Side-chain swaps in a nanobody against a bacterial cupin domain

The site on this bacterial cupin type-2 domain-containing protein posed a mixed chemical problem: a binder had to accommodate histidines, acidic and basic side chains, and hydrophobic patches within one surface. All structures and binding outcomes below came from computation, not from laboratory measurement.

Target sequence: MYKISNINTIPDEYIDDPNFESKMKSLLIGDALGSEKIYVNIDFVKPGGKSTMYHSHSRQEEFFLIMSGNGLLRINEEEIQVKTGDVISKPAGKNIAHQFINNSTEILQILDVGNRDKDDVAIYPDENKIFIRNKKLVFNINDNIENWTSDPN

Starting nanobody: AVQLQASGGGFVQPGGSLRLSCAASGFTFSGFDMGWFRQAPGKEREFVSSIDDDGDITNYADSVKGRFTISRDNSKNTVYLQMNSLRAEDTATYYCAKSAGLSGNIVFAYWGQGTQVTVSS

This is the structural model for those sequences.
Amino acid sequence: MYKISNINTIPDEYIDDPNFESKMKSLLIGDALGSEKIYVNIDFVKPGGKSTMYHSHSRQEEFFLIMSGNGLLRINEEEIQVKTGDVISKPAGKNIAHQFINNSTEILQILDVGNRDKDDVAIYPDENKIFIRNKKLVFNINDNIENWTSDPN
Amino acid sequence: AVQLQASGGGFVQPGGSLRLSCAASGFTFSGFDMGWFRQAPGKEREFVSSIDDDGDITNYADSVKGRFTISRDNSKNTVYLQMNSLRAEDTATYYCAKSAGLSGNIVFAYWGQGTQVTVSS
Repeated sequence: MYKISNINTIPDEYIDDPNFESKMKSLLIGDALGSEKIYVNIDFVKPGGKSTMYHSHSRQEEFFLIMSGNGLLRINEEEIQVKTGDVISKPAGKNIAHQFINNSTEILQILDVGNRDKDDVAIYPDENKIFIRNKKLVFNINDNIENWTSDPN
Repeated sequence: AVQLQASGGGFVQPGGSLRLSCAASGFTFSGFDMGWFRQAPGKEREFVSSIDDDGDITNYADSVKGRFTISRDNSKNTVYLQMNSLRAEDTATYYCAKSAGLSGNIVFAYWGQGTQVTVSS
């Protein structure tokens, strides 16, 4: 069954994860309305704040719309100015990392859509981390083992 | 609408046990991680425990490890928290939470009133 609502009236029971940085808050509108295969959020990034850590996905595709304000988009090792009305598509599996940075004096408001994929692997280059989502395991990328083989002989 | 109805709270003496239940509706329960959070008066809400969609992976706050056990029954759309060896500091309102998606993370959200647990001699 479908649901209709308004972003200004989504109930207060919807909250950010308390472990997330205080400079970005997210309104979880997809979850509030029962979306199943995609997440749909409105992210509010305070002046001087950043979105999630700079990261890429193996299976999670993402789409963004700048709803209000302006800032920097750090993407694929570049920094690009973004403004209200800009749209960004980030296909999965291309090793393309992104992060939004609010270097303005206004709230940067972003519509943030992606698919839910339990098998996704996320890489966080700045933190040297790899997140294997379906195992709930995080490793340091620099701890990789080269030349390993499963040959018992 | 997503609905999470927590129940099973009450008054219990230190060392006692309680089992909380959270009935879920409005989404495909077996597709999401579930968790428990708690909030004592005048304190920040804190993580207690989580369980993945299949029930294979569980996590616990250090303060409850060895005393609390999370479980789920996907045929009944219900997540449980078995609380043993209860202490006064476990007194709080306990909230059931469902996972949500963000660009870079998996997060939990909660809905509803929660259920009150009071541990007092």

Numbering ran sequentially along each chain, not by an antibody scheme, and residues belong to the binder unless marked as the target's. Each trial modified the current lead, initially the starting nanobody, and only improvements were carried forward.

1. S103->G/V107->T altered CDR3, where S103 hydrogen-bonded to target H55, H57, Q60 and E62, and V107 grazed target D17. The pair hurt predicted binding. No reliable pose emerged, so loss of the serine hydroxyl was only a possible cause.

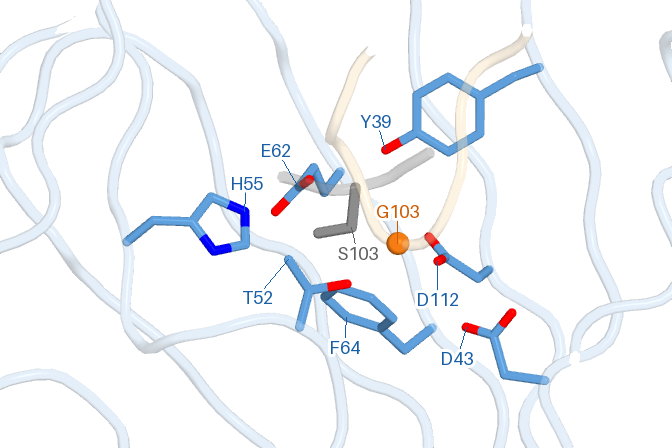
S103->G is shown near target H55 and E62, with the old side chain gray, the new one orange and target residues blue. The close-ups each come from a single predicted structure, whose polar contacts are dashed; only those that persist from model to model count as bonds in the text.

2. S103->G/G104->F removed the same serine and enlarged G104, whose backbone bonded to target Y124. Following these swaps, the modelled complex was about equally stable. Its pose was uncertain, and contacts could not explain the tie.

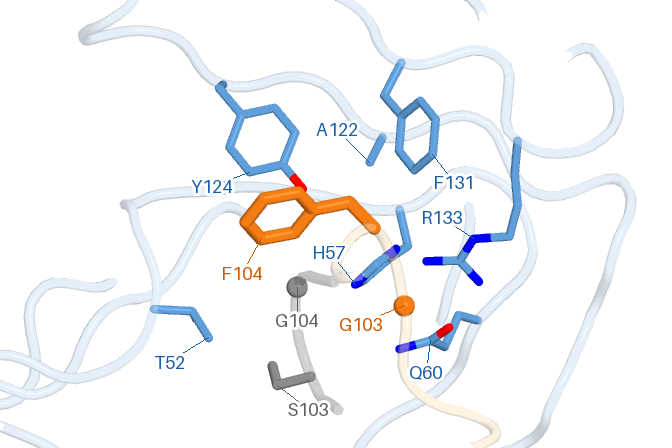
S103->G/G104->F is laid onto the earlier pose, near target H57, Q60 and Y124.

3. G31->I/Y110->F replaced a CDR1 glycine without a steady contact and a CDR3 tyrosine that brushed target E13. This variant was predicted to be a far stronger binder and became the current lead. I31 packed against target E36 and R116, F110 against target Y14 and L28, and T28 also reached target E36. Added packing probably helped, though neither swap was tested alone.

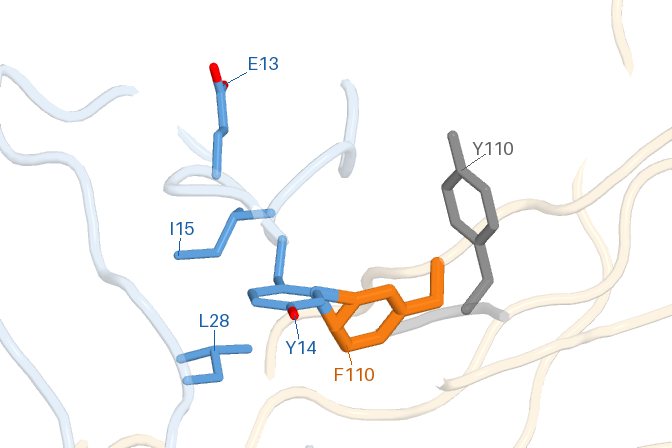
Y110->F is shown with target E13, Y14 and L28.

4. F110->V removed the ring resting on target Y14 and L28. It neither helped nor hurt computed binding appreciably. V110 made no persistent contact, suggesting that the ring's packing was dispensable.

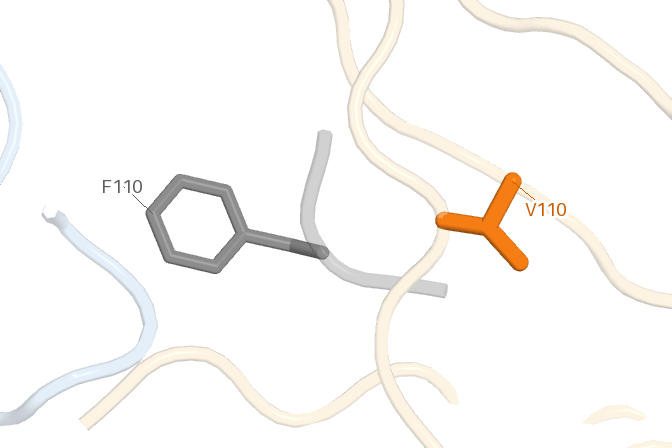
F110->V is shown with the old binder laid onto the new pose and no target residue close enough to draw.

5. F32->Y/V107->E changed F32, which lay against target D31 and R116, and V107, which lay against target F20. Afterward, the complex was predicted to be far less stable. No dependable pose was found, but placing a carboxylate at a hydrophobic contact may have been costly.

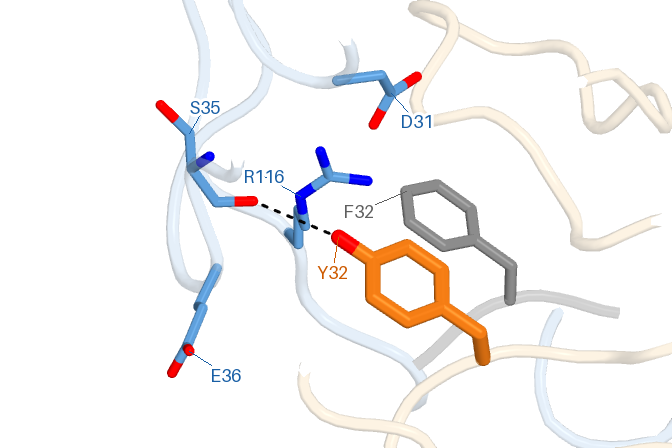
F32->Y is shown with target D31, S35 and R116.

6. F32->Y/G101->Q paired the same tyrosine with a swap at G101, whose backbone bonded to target D31 and N41. The variant was a stronger binder in the model and became the current lead. Q101 kept those bonds, packed against target Y39 and hydrogen-bonded to target Q60, while Y32 bonded to target R116 and the target S35 backbone. Glutamine plausibly filled space that glycine had left empty.

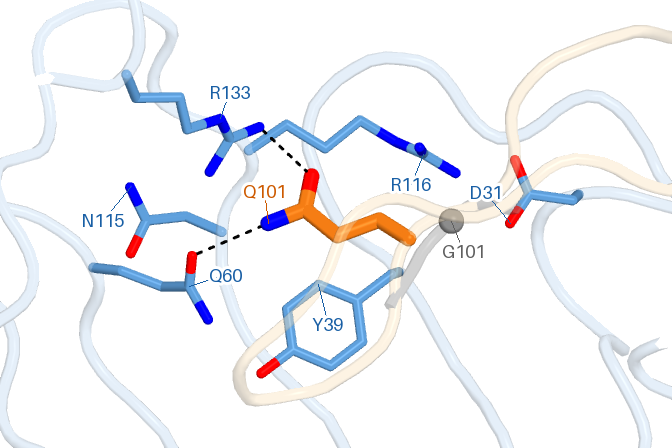
G101->Q is shown with target D31, Y39 and Q60.

7. Q101->L/N105->H replaced that glutamine and an asparagine touching target F20. The pair left predicted binding essentially unchanged. L101 lost the bonds to target D31 and Q60 but packed against target Y39, R116 and R133, and H105 touched target F20 and Y124. Extra packing may have offset the lost polar contacts.

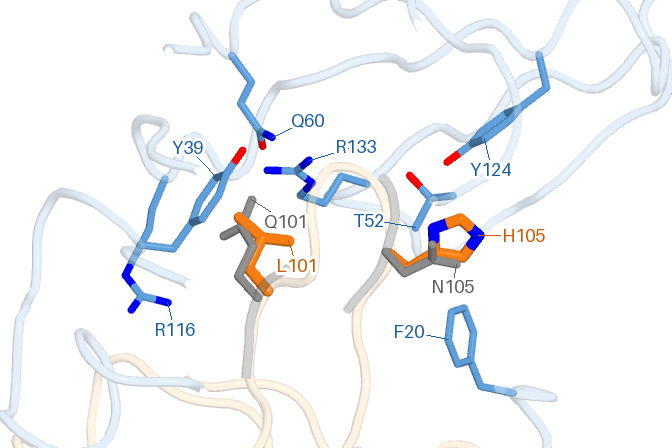
Q101->L/N105->H is shown with target F20, Y39 and Y124.

8. Y32->F removed the hydroxyl from the tyrosine bonded to target S35 and R116. Following the swap, the modelled complex was more stable, and this design became the current lead. F32 still packed against target R116, so the hydroxyl's bonds perhaps had not repaid the cost of shedding water. The design differed from that of trial 3 only by G101->Q, which isolated glutamine as favorable.

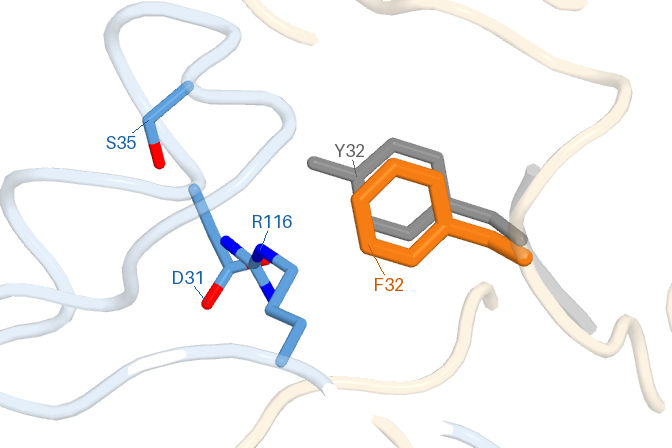
Y32->F is shown with target D31, S35 and R116.

9. I31->D/Q101->M replaced the isoleucine against target E36 and the glutamine contacting target Y39, N41 and Q60. The variant was predicted to be a far weaker binder. D31 put a negative charge beside target E36, while M101 retained packing on target Y39 without the bond to target Q60. Repulsion seemed the likelier cause, since trial 7 had tolerated losing that bond.

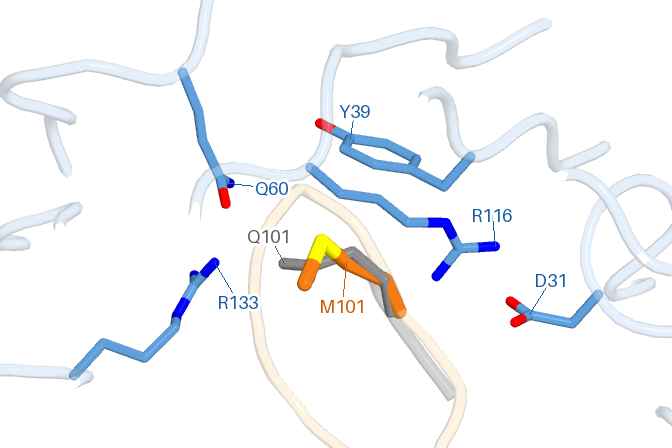
Q101->M is shown with target Y39, Q60 and R116.

10. S103->G/F108->Y removed the hydroxyl now bonded to target H55, E62 and H98, and altered a ring that skimmed target I15. Together they hurt computed binding. G103 kept only a backbone bond to target Q60, and Y108 scarcely reached target D17. The lost serine network was the probable cause.

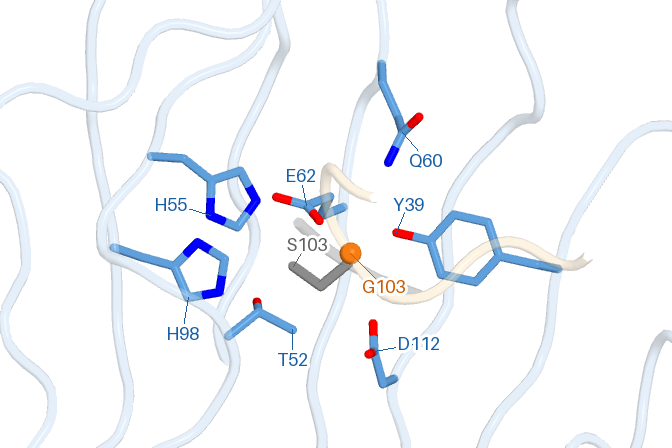
S103->G is shown with target H55, E62 and H98.

11. F32->Y/S103->G changed the ring against target R116 along with the same serine. With both swaps, the predicted complex was less stable. Y32 bonded to the target S35 backbone, and G103 again held only target Q60. Tyrosine alone had already ranked below phenylalanine, so the serine's share was unclear.

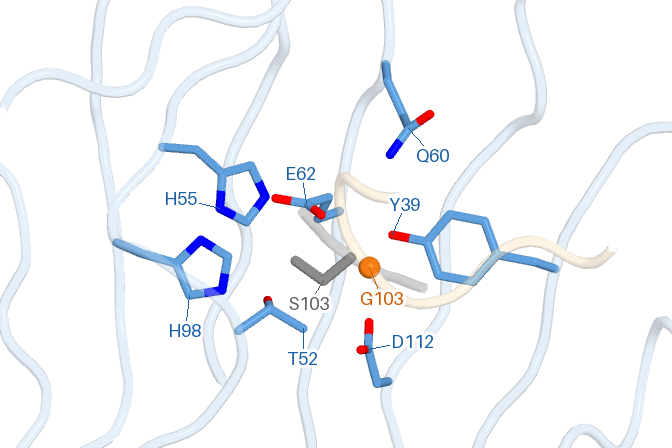
S103->G is shown with target H55, Q60 and E62.

12. Q101->V/S103->H replaced the side chains bonded to target Q60 and to target H55, E62 and H98, respectively. This variant was a weaker binder in the model. The pose shifted, with H103 packing widely, including against target M24 and F64, and bonding to target D43 and H98. The side-chain bonds to target Q60 and E62 disappeared, suggesting that more numerous contacts did not make up for the original fit.

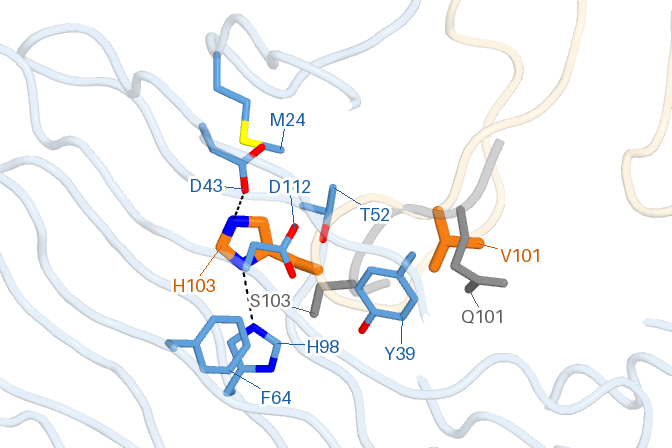
Q101->V/S103->H is shown with target Y39, D43, F64 and H98.

13. I31->N/Q101->G changed the residues resting against target E36 and Y39. The pair hurt predicted binding severely. N31 hardly met target E36, G101 made only backbone bonds, and T28 lost its packing on target E36. No charge had been added, so lost packing was a likely contributor.

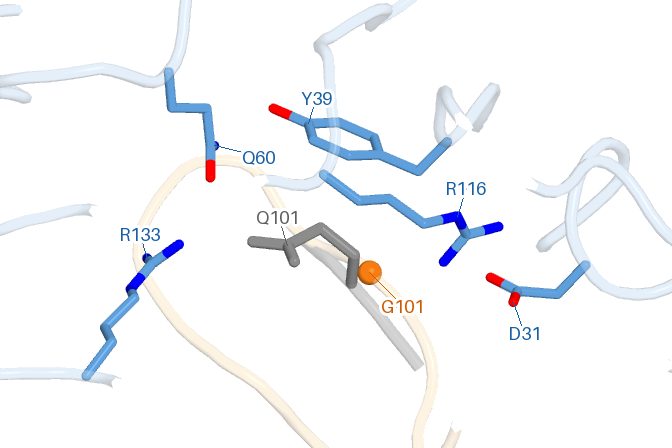
Q101->G is shown with target D31, Y39 and Q60.

14. F32->K/I106->Y replaced hydrophobic residues lying against target R116 and R133, respectively. Following these swaps, the computed complex was less stable. K32 formed a salt bridge with target D31 but sat near the positive target R116, and Y106 only grazed target K136. Repulsion and lost packing may have outweighed the new bridge.

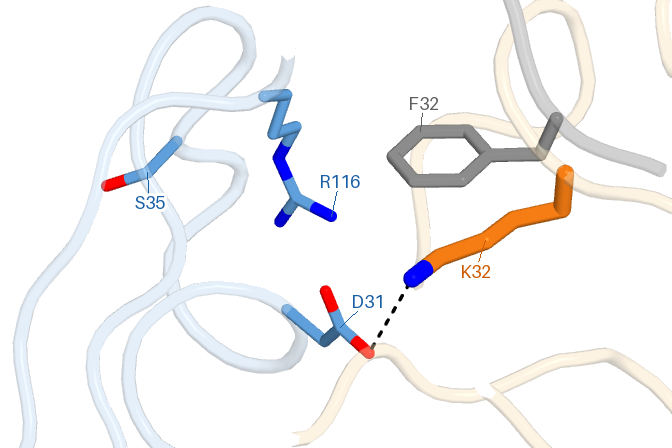
F32->K is shown with target D31, S35 and R116.

15. F32->K/L102->W combined that lysine with a swap of the leucine nestled against target I15, F20 and T52. The variant was expected to be a far weaker binder. K32 again lay near target R116, while W102 kept leucine's partners, added target M24 and bonded to target S26. The tryptophan's contacts did not explain the larger drop, though its bulk may have strained the loop.

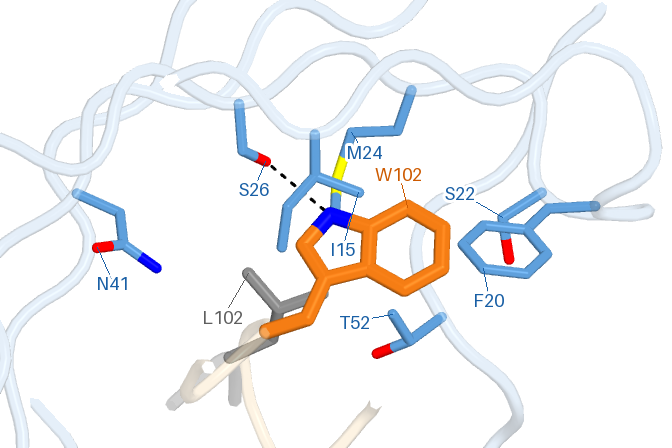
L102->W is shown with target I15, F20, M24 and S26.

16. F27->T/G104->P changed a ring that brushed target G34 and a glycine whose backbone bonded to target T52, H55 and Y124. The pair greatly hurt modelled binding. P104 packed against those three residues instead, its backbone bonding to target R133, and S103 lost its bonds to target H55. T27 had no lasting contact. Proline, rigid and lacking an amide hydrogen, probably disturbed the loop.

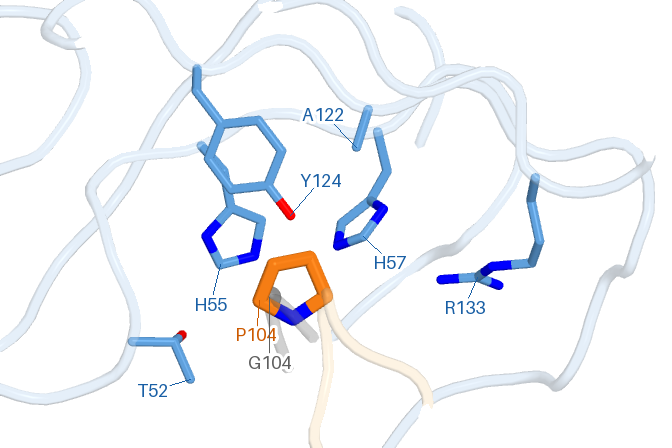
G104->P is shown with target T52, H55, Y124 and R133.

17. F27->Y/G104->K altered the same peripheral ring and backbone-bonded glycine. Afterward, the predicted complex was far less stable. Y27 still only brushed target G34. K104 gained packing, including on target F20, but kept only the backbone bond to target Y124. A side chain here may have hindered the backbone's approach, although an effect of Y27 was not excluded.

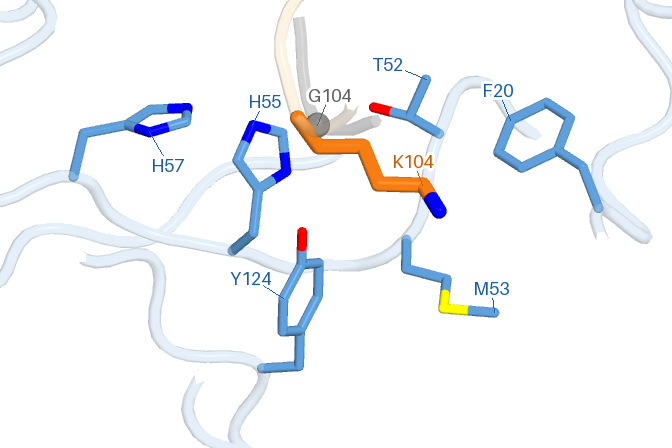
G104->K is shown with target F20, T52, H55 and Y124.

18. D54->N/I57->F altered CDR2, where D54 formed a salt bridge with target K118 and I57 lay against target K135 and K136. The variant was about level with the current lead in predicted binding. N54 lost the bridge, while F57 kept both lysine contacts. The neighboring D53, also paired with target K118, may have made that bridge redundant.

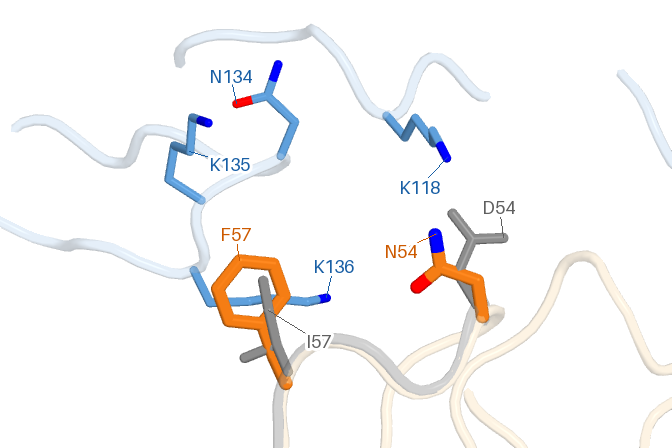
D54->N/I57->F is shown with target K118, K135 and K136.

The best design overall came from trial 8 and carried G31->I/G101->Q/Y110->F. It was predicted to bind far better than the start, with moderate confidence in the modelled interface.

Final sequence: AVQLQASGGGFVQPGGSLRLSCAASGFTFSIFDMGWFRQAPGKEREFVSSIDDDGDITNYADSVKGRFTISRDNSKNTVYLQMNSLRAEDTATYYCAKSAQLSGNIVFAFWGQGTQVTVSS

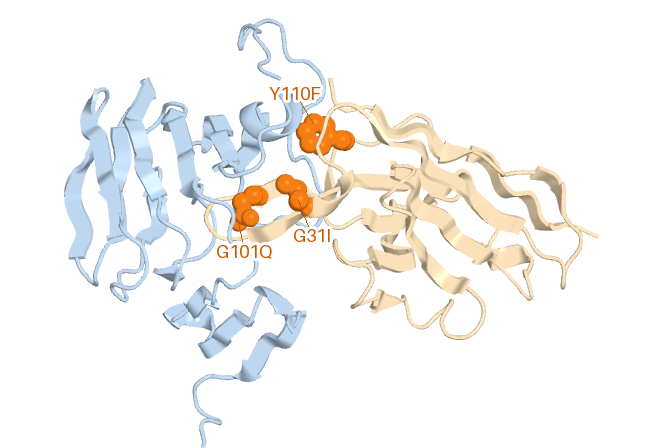
The final complex is shown with the target pale blue, the binder pale orange and side chains differing from the start as orange spheres.

The predictions favored a CDR3 with small residues against the target's histidines: S103 bonding to target H55, E62 and H98, and G104 offering its backbone to target T52, H55 and Y124. Beside them, they favored leucine at 102 against target I15 and F20, and a side chain at 101 that reached target Y39. Glutamine there also bonded to target Q60, though leucine tied when paired with H105. In CDR1, nonpolar I31 and F32 suited target E36 and R116, probably by covering the carbon portions of those charged side chains. Positions 54, 57 and 110 tolerated the swaps tried, while the salt bridges of D33, D53 and K98 went untested.

The predictions disfavored like charges beside target E36 or R116, tyrosine in place of F32, a small polar residue at 31, an acid at 107 and, in most trials, added bulk at 102 to 104 or loss of the S103 hydroxyl. Apart from the tyrosine, these cautions were inferred from paired swaps.